Client: My target is the S4 domain-containing protein YaaA, with this sequence: MKIDTEYLKLDSFLKAVNAVASGGEAKMAIQDGFVIVNNEVETRRGRKLRPGDTVEIKGGARYSVE

The starting antibody Fv is: VH: QVQLVQSGAEVKKPGSSVKVSCKASGGTVSNYATSWVRQAPGQGLEWMGWIVPSMGAWNYAQKFQGRVIITADESSNTAYMELNSLKSEDTAVYYCAKNLSDDEGDIQFPGAIVADIWGQGTMVTVSS VL: DIVLTQTPLSLPVSLGDQASISCRSSQSRKDFFGGLEVHWYLQKPGQSPKLLIYKTSNRASGVPDRFSGSGSGTDFTLKISRVEAEDLGVYFCSQSSIWSQPTFGAGTKLELK

Predicted structure:
Amino acid sequence: MKIDTEYLKLDSFLKAVNAVASGGEAKMAIQDGFVIVNNEVETRRGRKLRPGDTVEIKGGARYSVE
Amino acid sequence: QVQLVQSGAEVKKPGSSVKVSCKASGGTVSNYATSWVRQAPGQGLEWMGWIVPSMGAWNYAQKFQGRVIITADESSNTAYMELNSLKSEDTAVYYCAKNLSDDEGDIQFPGAIVADIWGQGTMVTVSS
Amino acid sequence: DIVLTQTPLSLPVSLGDQASISCRSSQSRKDFFGGLEVHWYLQKPGQSPKLLIYKTSNRASGVPDRFSGSGSGTDFTLKISRVEAEDLGVYFCSQSSIWSQPTFGAGTKLELK
């Protein structure tokens, strides 16, 4: 996913790629350990994503931040 | 109206690779998910993976992880599936498919990847 | 992975019969999403699969209203109210999601008695 800003927060990213319907769903998915950033489980919904980062949904889709 | 035209049949030796193309017309390959599905002779459908270029998103089935590479080229409006280290059990018809979208070609991603428009299939035969 | 089990594997019918095909999943989606949704495809001999039903109950464009889908949780059903010759072939259920590995059922062959 291409971003026009310096960074995008992980919860905003999940909404932007339509992986979740709401910020509440994003928070639950991240805090419950379903989201992997740069090959490590990320539990902080405010994690800053920058070009070159990777996001993976555990058992599902993979994304590149560009 | 999107149409998907795949490359022609191929005969390959074990240990080699194949790259099947899926050219789109009437749509833009970057704007939707392209799925790859195969079917061995007399068998059912088997998921291989998908790509959504505009989102930088993909998924490879665990069975093919490390052997499959799914890509898209915007300039040629073509998706590709490459399968490496071929074995005789990789003999199958390989299909590409475009996900279901609304009538404007907008991505109906998320939540579900629904194969709506299918290519004609590409027979890949792996034999000694 | 979510395993989809179709029953029956072969369904012999007479034209005009009602037909019913079952797809049962090994699990419903238990996280923060809604329930599992299933899609149905028909493949006729020598042809690519065609989408019939998506998201459990929605008919794809051009699919006759004799086809209907239903279900929730782990149990899903495709019904054909009056089988016609053009309906013969293999029916596959599928689930495909960004939160899981997409899968197909093994198929149900609808064939004449």

How does it sit on the target?

Consultant: Every structure and outcome here is a computational prediction, and none comes from an assay. Numbering runs sequentially along the heavy chain (HC), light chain (LC) and target.

In CDR-H2, HC M55, G56 and W58 form backbone hydrogen bonds with target M1, S64 and R62. In CDR-L3, LC I98 and Q101 do likewise with target A61 and G59, while LC W99 rests against target A19, A29 and I57. HC P110 in CDR-H3 meets target N18, and LC F32 in CDR-L1 covers target E25, M28, A29 and F34.

Client: What happens with P to Y at HC position 110, plus Q to E at LC position 101?

Consultant: The modelled interaction gets much weaker. HC P110 originally touches target N18, and LC Q101 hydrogen-bonds to the backbone of target G59. The variant has no reliable pose, so I cannot describe new contacts or separate the two swaps.

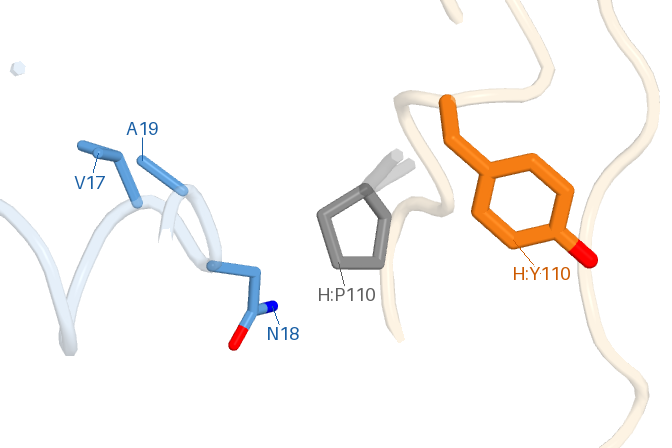
P (gray) to Y (orange) at HC position 110, overlaid on the earlier pose, with target V17, N18 and A19 in blue. Each close-up shows one of several predicted models, with close polar atoms joined by dashes; the text goes by what most predictions agree on, which may be fewer bonds.

Client: And S to K at HC position 54, with S to D at LC position 100?

Consultant: The predicted effect is strongly negative. HC S54 has no steady contact, and LC S100 only grazes target G59 and G60. Both swaps add charge, but the variant cannot be placed with confidence, leaving the cause unclear.

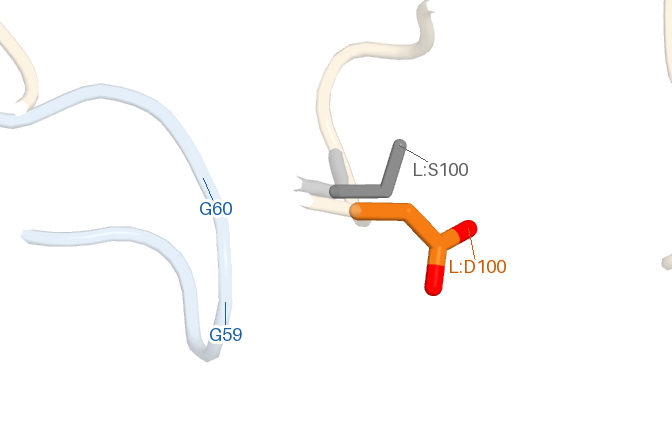
S to D at LC position 100, with target G59 and G60.

Client: How about F to S at HC position 109, with Q to H at LC position 101?

Consultant: This pair makes the modelled interaction far weaker, with no dependable pose. HC F109 has no lasting contact, whereas LC Q101 bonds to target G59. Disturbing that bonding could matter, but so could removing a ring that may support CDR-H3.

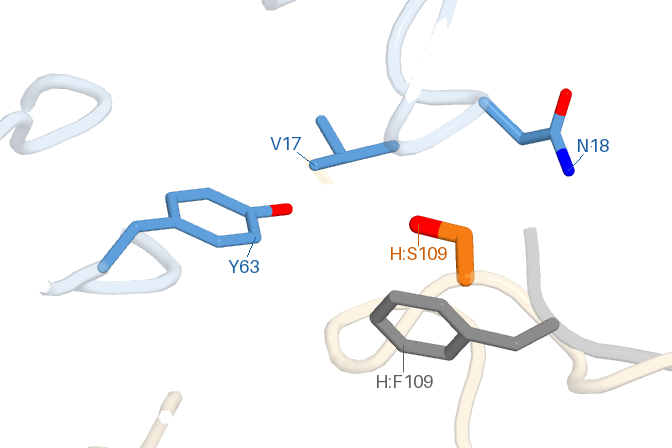
F to S at HC position 109, overlaid on the earlier pose, with target V17, N18 and Y63.

Client: What does S to R at LC position 100 do?

Consultant: It has a large negative predicted effect. Arginine skims target G59 and G60 just as serine does, while LC I98 loses its packing against target A61. A long, charged side chain may unsettle the loop without gaining a partner.

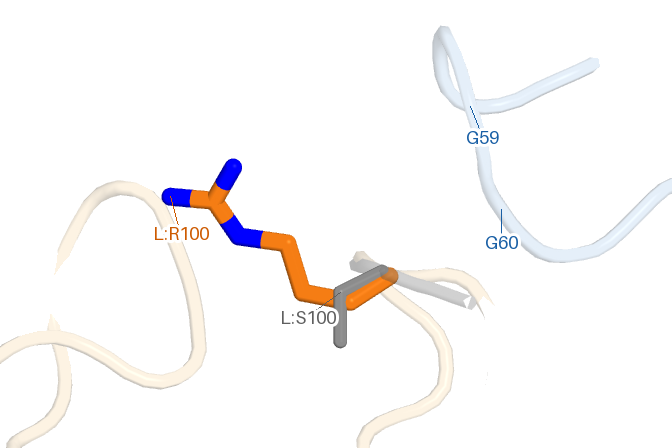
S to R at LC position 100, beside target G59 and G60.

Client: What about M to F at HC position 55, with Q to E at LC position 101?

Consultant: The modelled interaction weakens sharply. The original residues bond to the backbone at target M1 and G59, respectively, and no trustworthy pose shows what replaces that. Every variant so far that changes LC Q101 fares badly, though always alongside another swap.

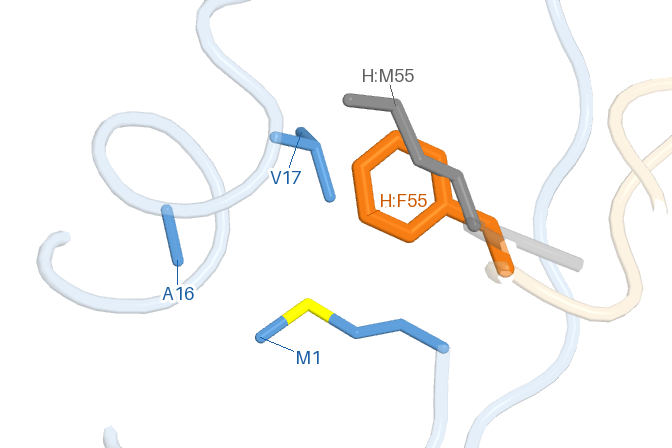
M to F at HC position 55, overlaid on the earlier pose, with target M1, A16 and V17.

Client: And P to K at HC position 110?

Consultant: The predicted effect is very negative. Proline lies against target N18, while the lysine variant has no convincing placement. This time the loss belongs to a single swap.

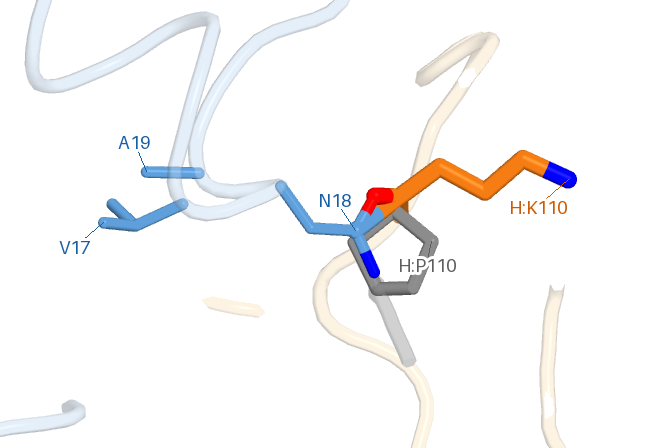
P to K at HC position 110, with target V17, N18 and A19.

Client: How does P to N at HC position 110 compare?

Consultant: Again the modelled interaction is much weaker than in the starting design. Proline's contact with target N18 gives way to an uncertain pose. Aromatic, charged and small polar replacements all appear in poor variants, suggesting that proline's ring holds CDR-H3 in a useful shape.

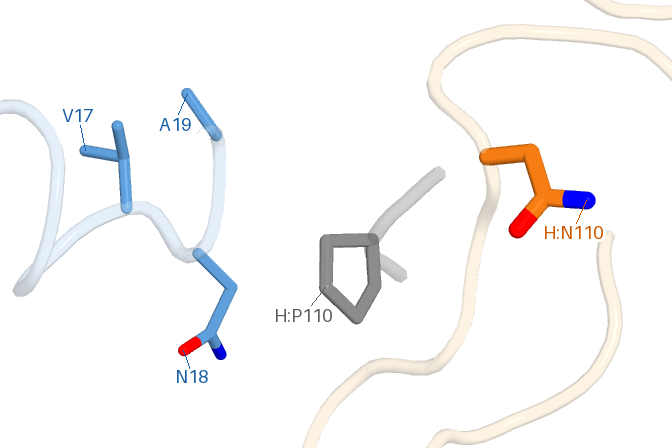
P to N at HC position 110, overlaid on the earlier pose, with target V17, N18 and A19.

Client: What about G to S at HC position 56, with S to T at LC position 100?

Consultant: The modelled interaction gets stronger, and both swaps enter the working design. HC S56 keeps the backbone bond to target S64, now packs against that residue, and adds a hydrogen bond to target E66, a natural partner for a hydroxyl. LC T100 still only brushes target G59 and G60, and LC I98 loses contact with target I57. The new contacts point toward the serine, but neither swap is tested alone.

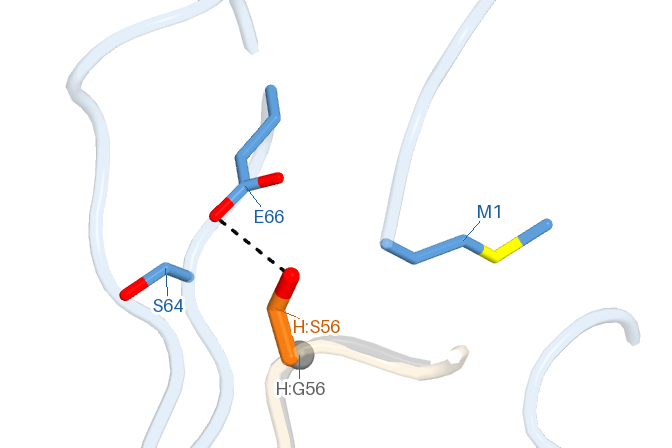
G to S at HC position 56, with target M1, S64 and E66.

Client: What follows from W to N at LC position 99?

Consultant: The predicted effect is heavily negative. In the working design, tryptophan bonds to the backbone of target A19 and lies against target A19, V20 and I57. The variant has no reliable pose; asparagine is probably too small and polar to cover this hydrophobic patch.

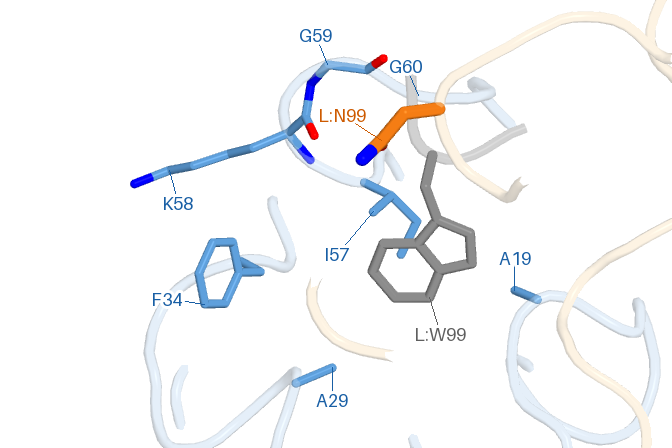
W to N at LC position 99, with target residues including A19, A29 and I57.

Client: And I to V at LC position 98?

Consultant: The predicted effect is positive, so valine joins the working design. Like isoleucine, it touches target A19 and holds the backbone bond to target A61, but it also restores packing against target I57 and A61. Being one carbon smaller may let this branched hydrophobic residue settle more snugly.

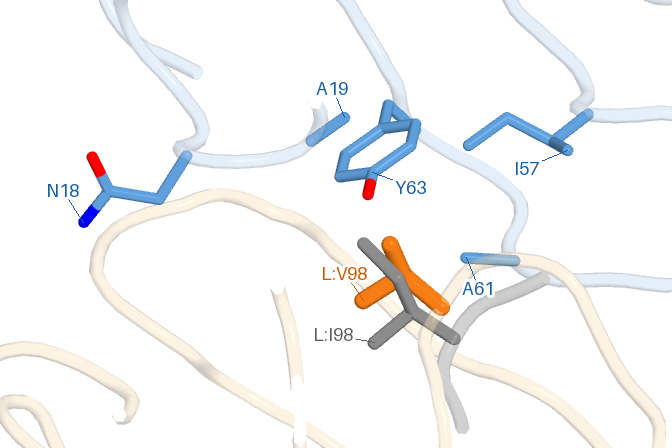
I to V at LC position 98, with target residues including A19, I57 and A61.

Client: What does M to Q at HC position 55 do?

Consultant: It strengthens the modelled interaction and is carried forward. Glutamine retains methionine's backbone bond to target M1 and its packing against target V17, then adds a hydrogen bond to that valine's backbone. An amide of similar reach seems to suit a spot where backbone is available for bonding.

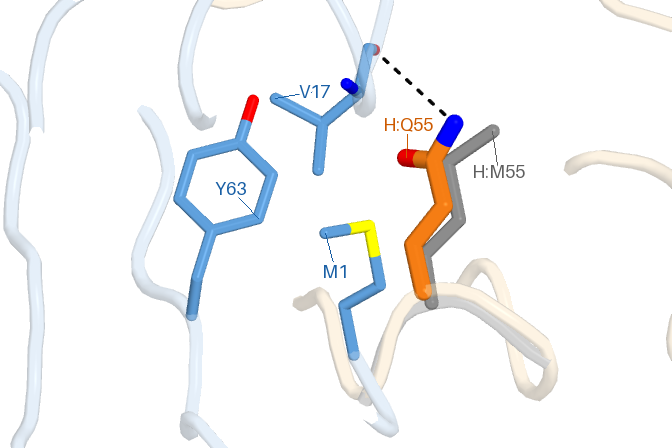
M to Q at HC position 55, with target M1, V17 and Y63.

Client: How about N to L at HC position 59?

Consultant: The modelled interaction becomes far weaker. In the working design asparagine rests on target A61, and leucine reaches target G60 as well. Elsewhere, however, HC P110 loses target A21, LC F33 loses target E25, and LC W99 loses target V20. The bulkier side chain may shift the whole Fv, making a local gain costly.

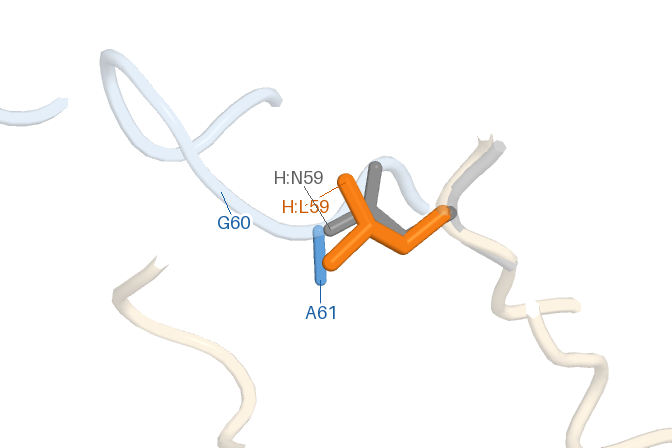
N to L at HC position 59, with target G60 and A61.

Client: And W to I at LC position 99?

Consultant: That swap has a strongly negative predicted effect. Tryptophan's hydrogen bond to target A19 and its broad packing disappear, leaving isoleucine in faint contact with target I57 through G60. HC Q55 also loses its hold on target V17. New contacts, such as HC F109 against target Y63, do not compensate. Hydrophobicity alone appears insufficient without the indole's size and hydrogen-bond donor.

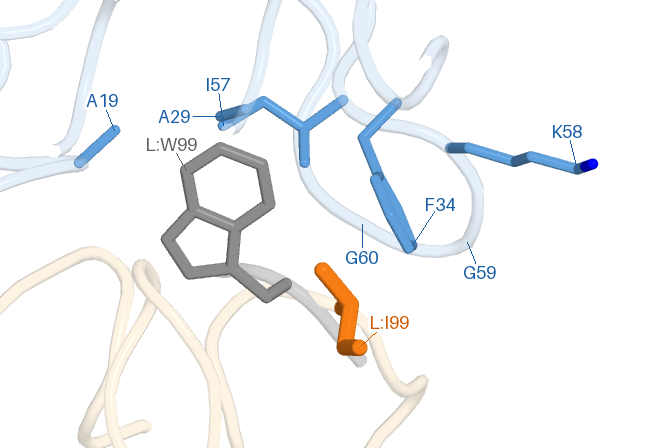
W to I at LC position 99, with target residues including A19, I57 and G59.

Client: What happens with T to V at LC position 100?

Consultant: The modelled interaction is essentially unchanged, so threonine stays. Both residues graze target G59 and G60, although LC V98 loses contact with target I57 in the variant. Their shapes are similar, which suggests that the hydroxyl contributes little.

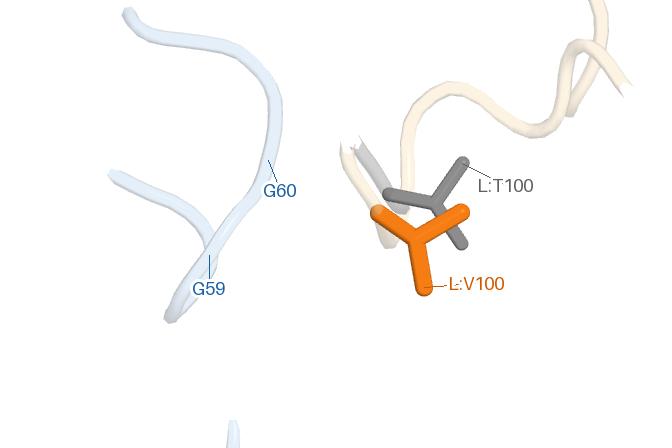
T to V at LC position 100, with target G59 and G60.

Client: And S to Y at HC position 56?

Consultant: The predicted effect is about neutral, and serine remains. Tyrosine keeps the backbone bond to target S64 and lies against target M1, S64 and E66. The hydrogen bond to target E66 goes, as does the contact of LC F32 with target M28. Wider packing may offset those losses.

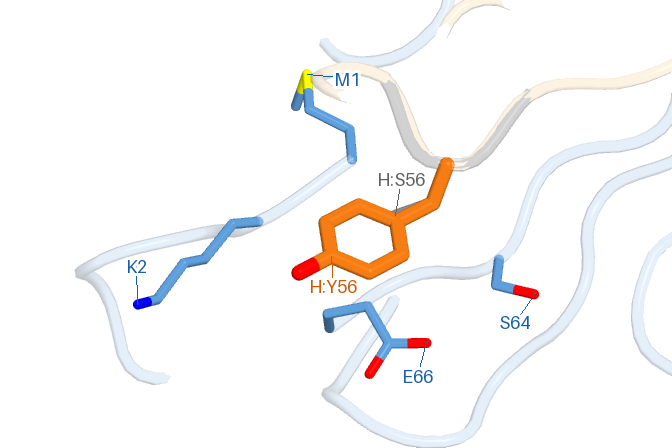
S to Y at HC position 56, with target M1, K2, S64 and E66.

Client: Where does that leave the working design?

Consultant: It is the best overall, with a modelled interaction far stronger than at the start and a confidently predicted interface. It carries M to Q at HC position 55, G to S at HC position 56, I to V at LC position 98 and S to T at LC position 100.

Its sequence is: VH: QVQLVQSGAEVKKPGSSVKVSCKASGGTVSNYATSWVRQAPGQGLEWMGWIVPSQSAWNYAQKFQGRVIITADESSNTAYMELNSLKSEDTAVYYCAKNLSDDEGDIQFPGAIVADIWGQGTMVTVSS VL: DIVLTQTPLSLPVSLGDQASISCRSSQSRKDFFGGLEVHWYLQKPGQSPKLLIYKTSNRASGVPDRFSGSGSGTDFTLKISRVEAEDLGVYFCSQSSVWTQPTFGAGTKLELK

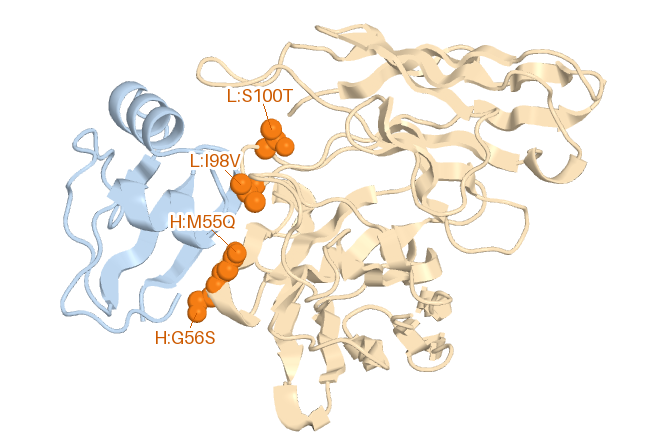
The whole final complex, with the target pale blue, the binder pale orange and the side chains that differ from the start as orange spheres.

Client: What does this target want from a binder?

Consultant: The predictions favor backbone pairing from CDR-H2 and CDR-L3 along target G59 to S64, together with hydrophobic cover over target A19, V20, A29 and I57. That cover calls for tryptophan at LC position 99, with a compact valine at LC position 98. At HC position 55 they favor glutamine, which can bond to the backbone of target V17, while HC position 56 accepts either serine's hydrogen bond or tyrosine's packing.

They also favor keeping HC P110 and N59, and a small, uncharged residue at LC position 100. Keeping LC Q101 looks prudent, though that evidence comes only from paired swaps. The changes to avoid are shrinking LC W99, replacing HC P110, putting leucine at HC position 59, and adding arginine, or possibly any charge, at LC position 100.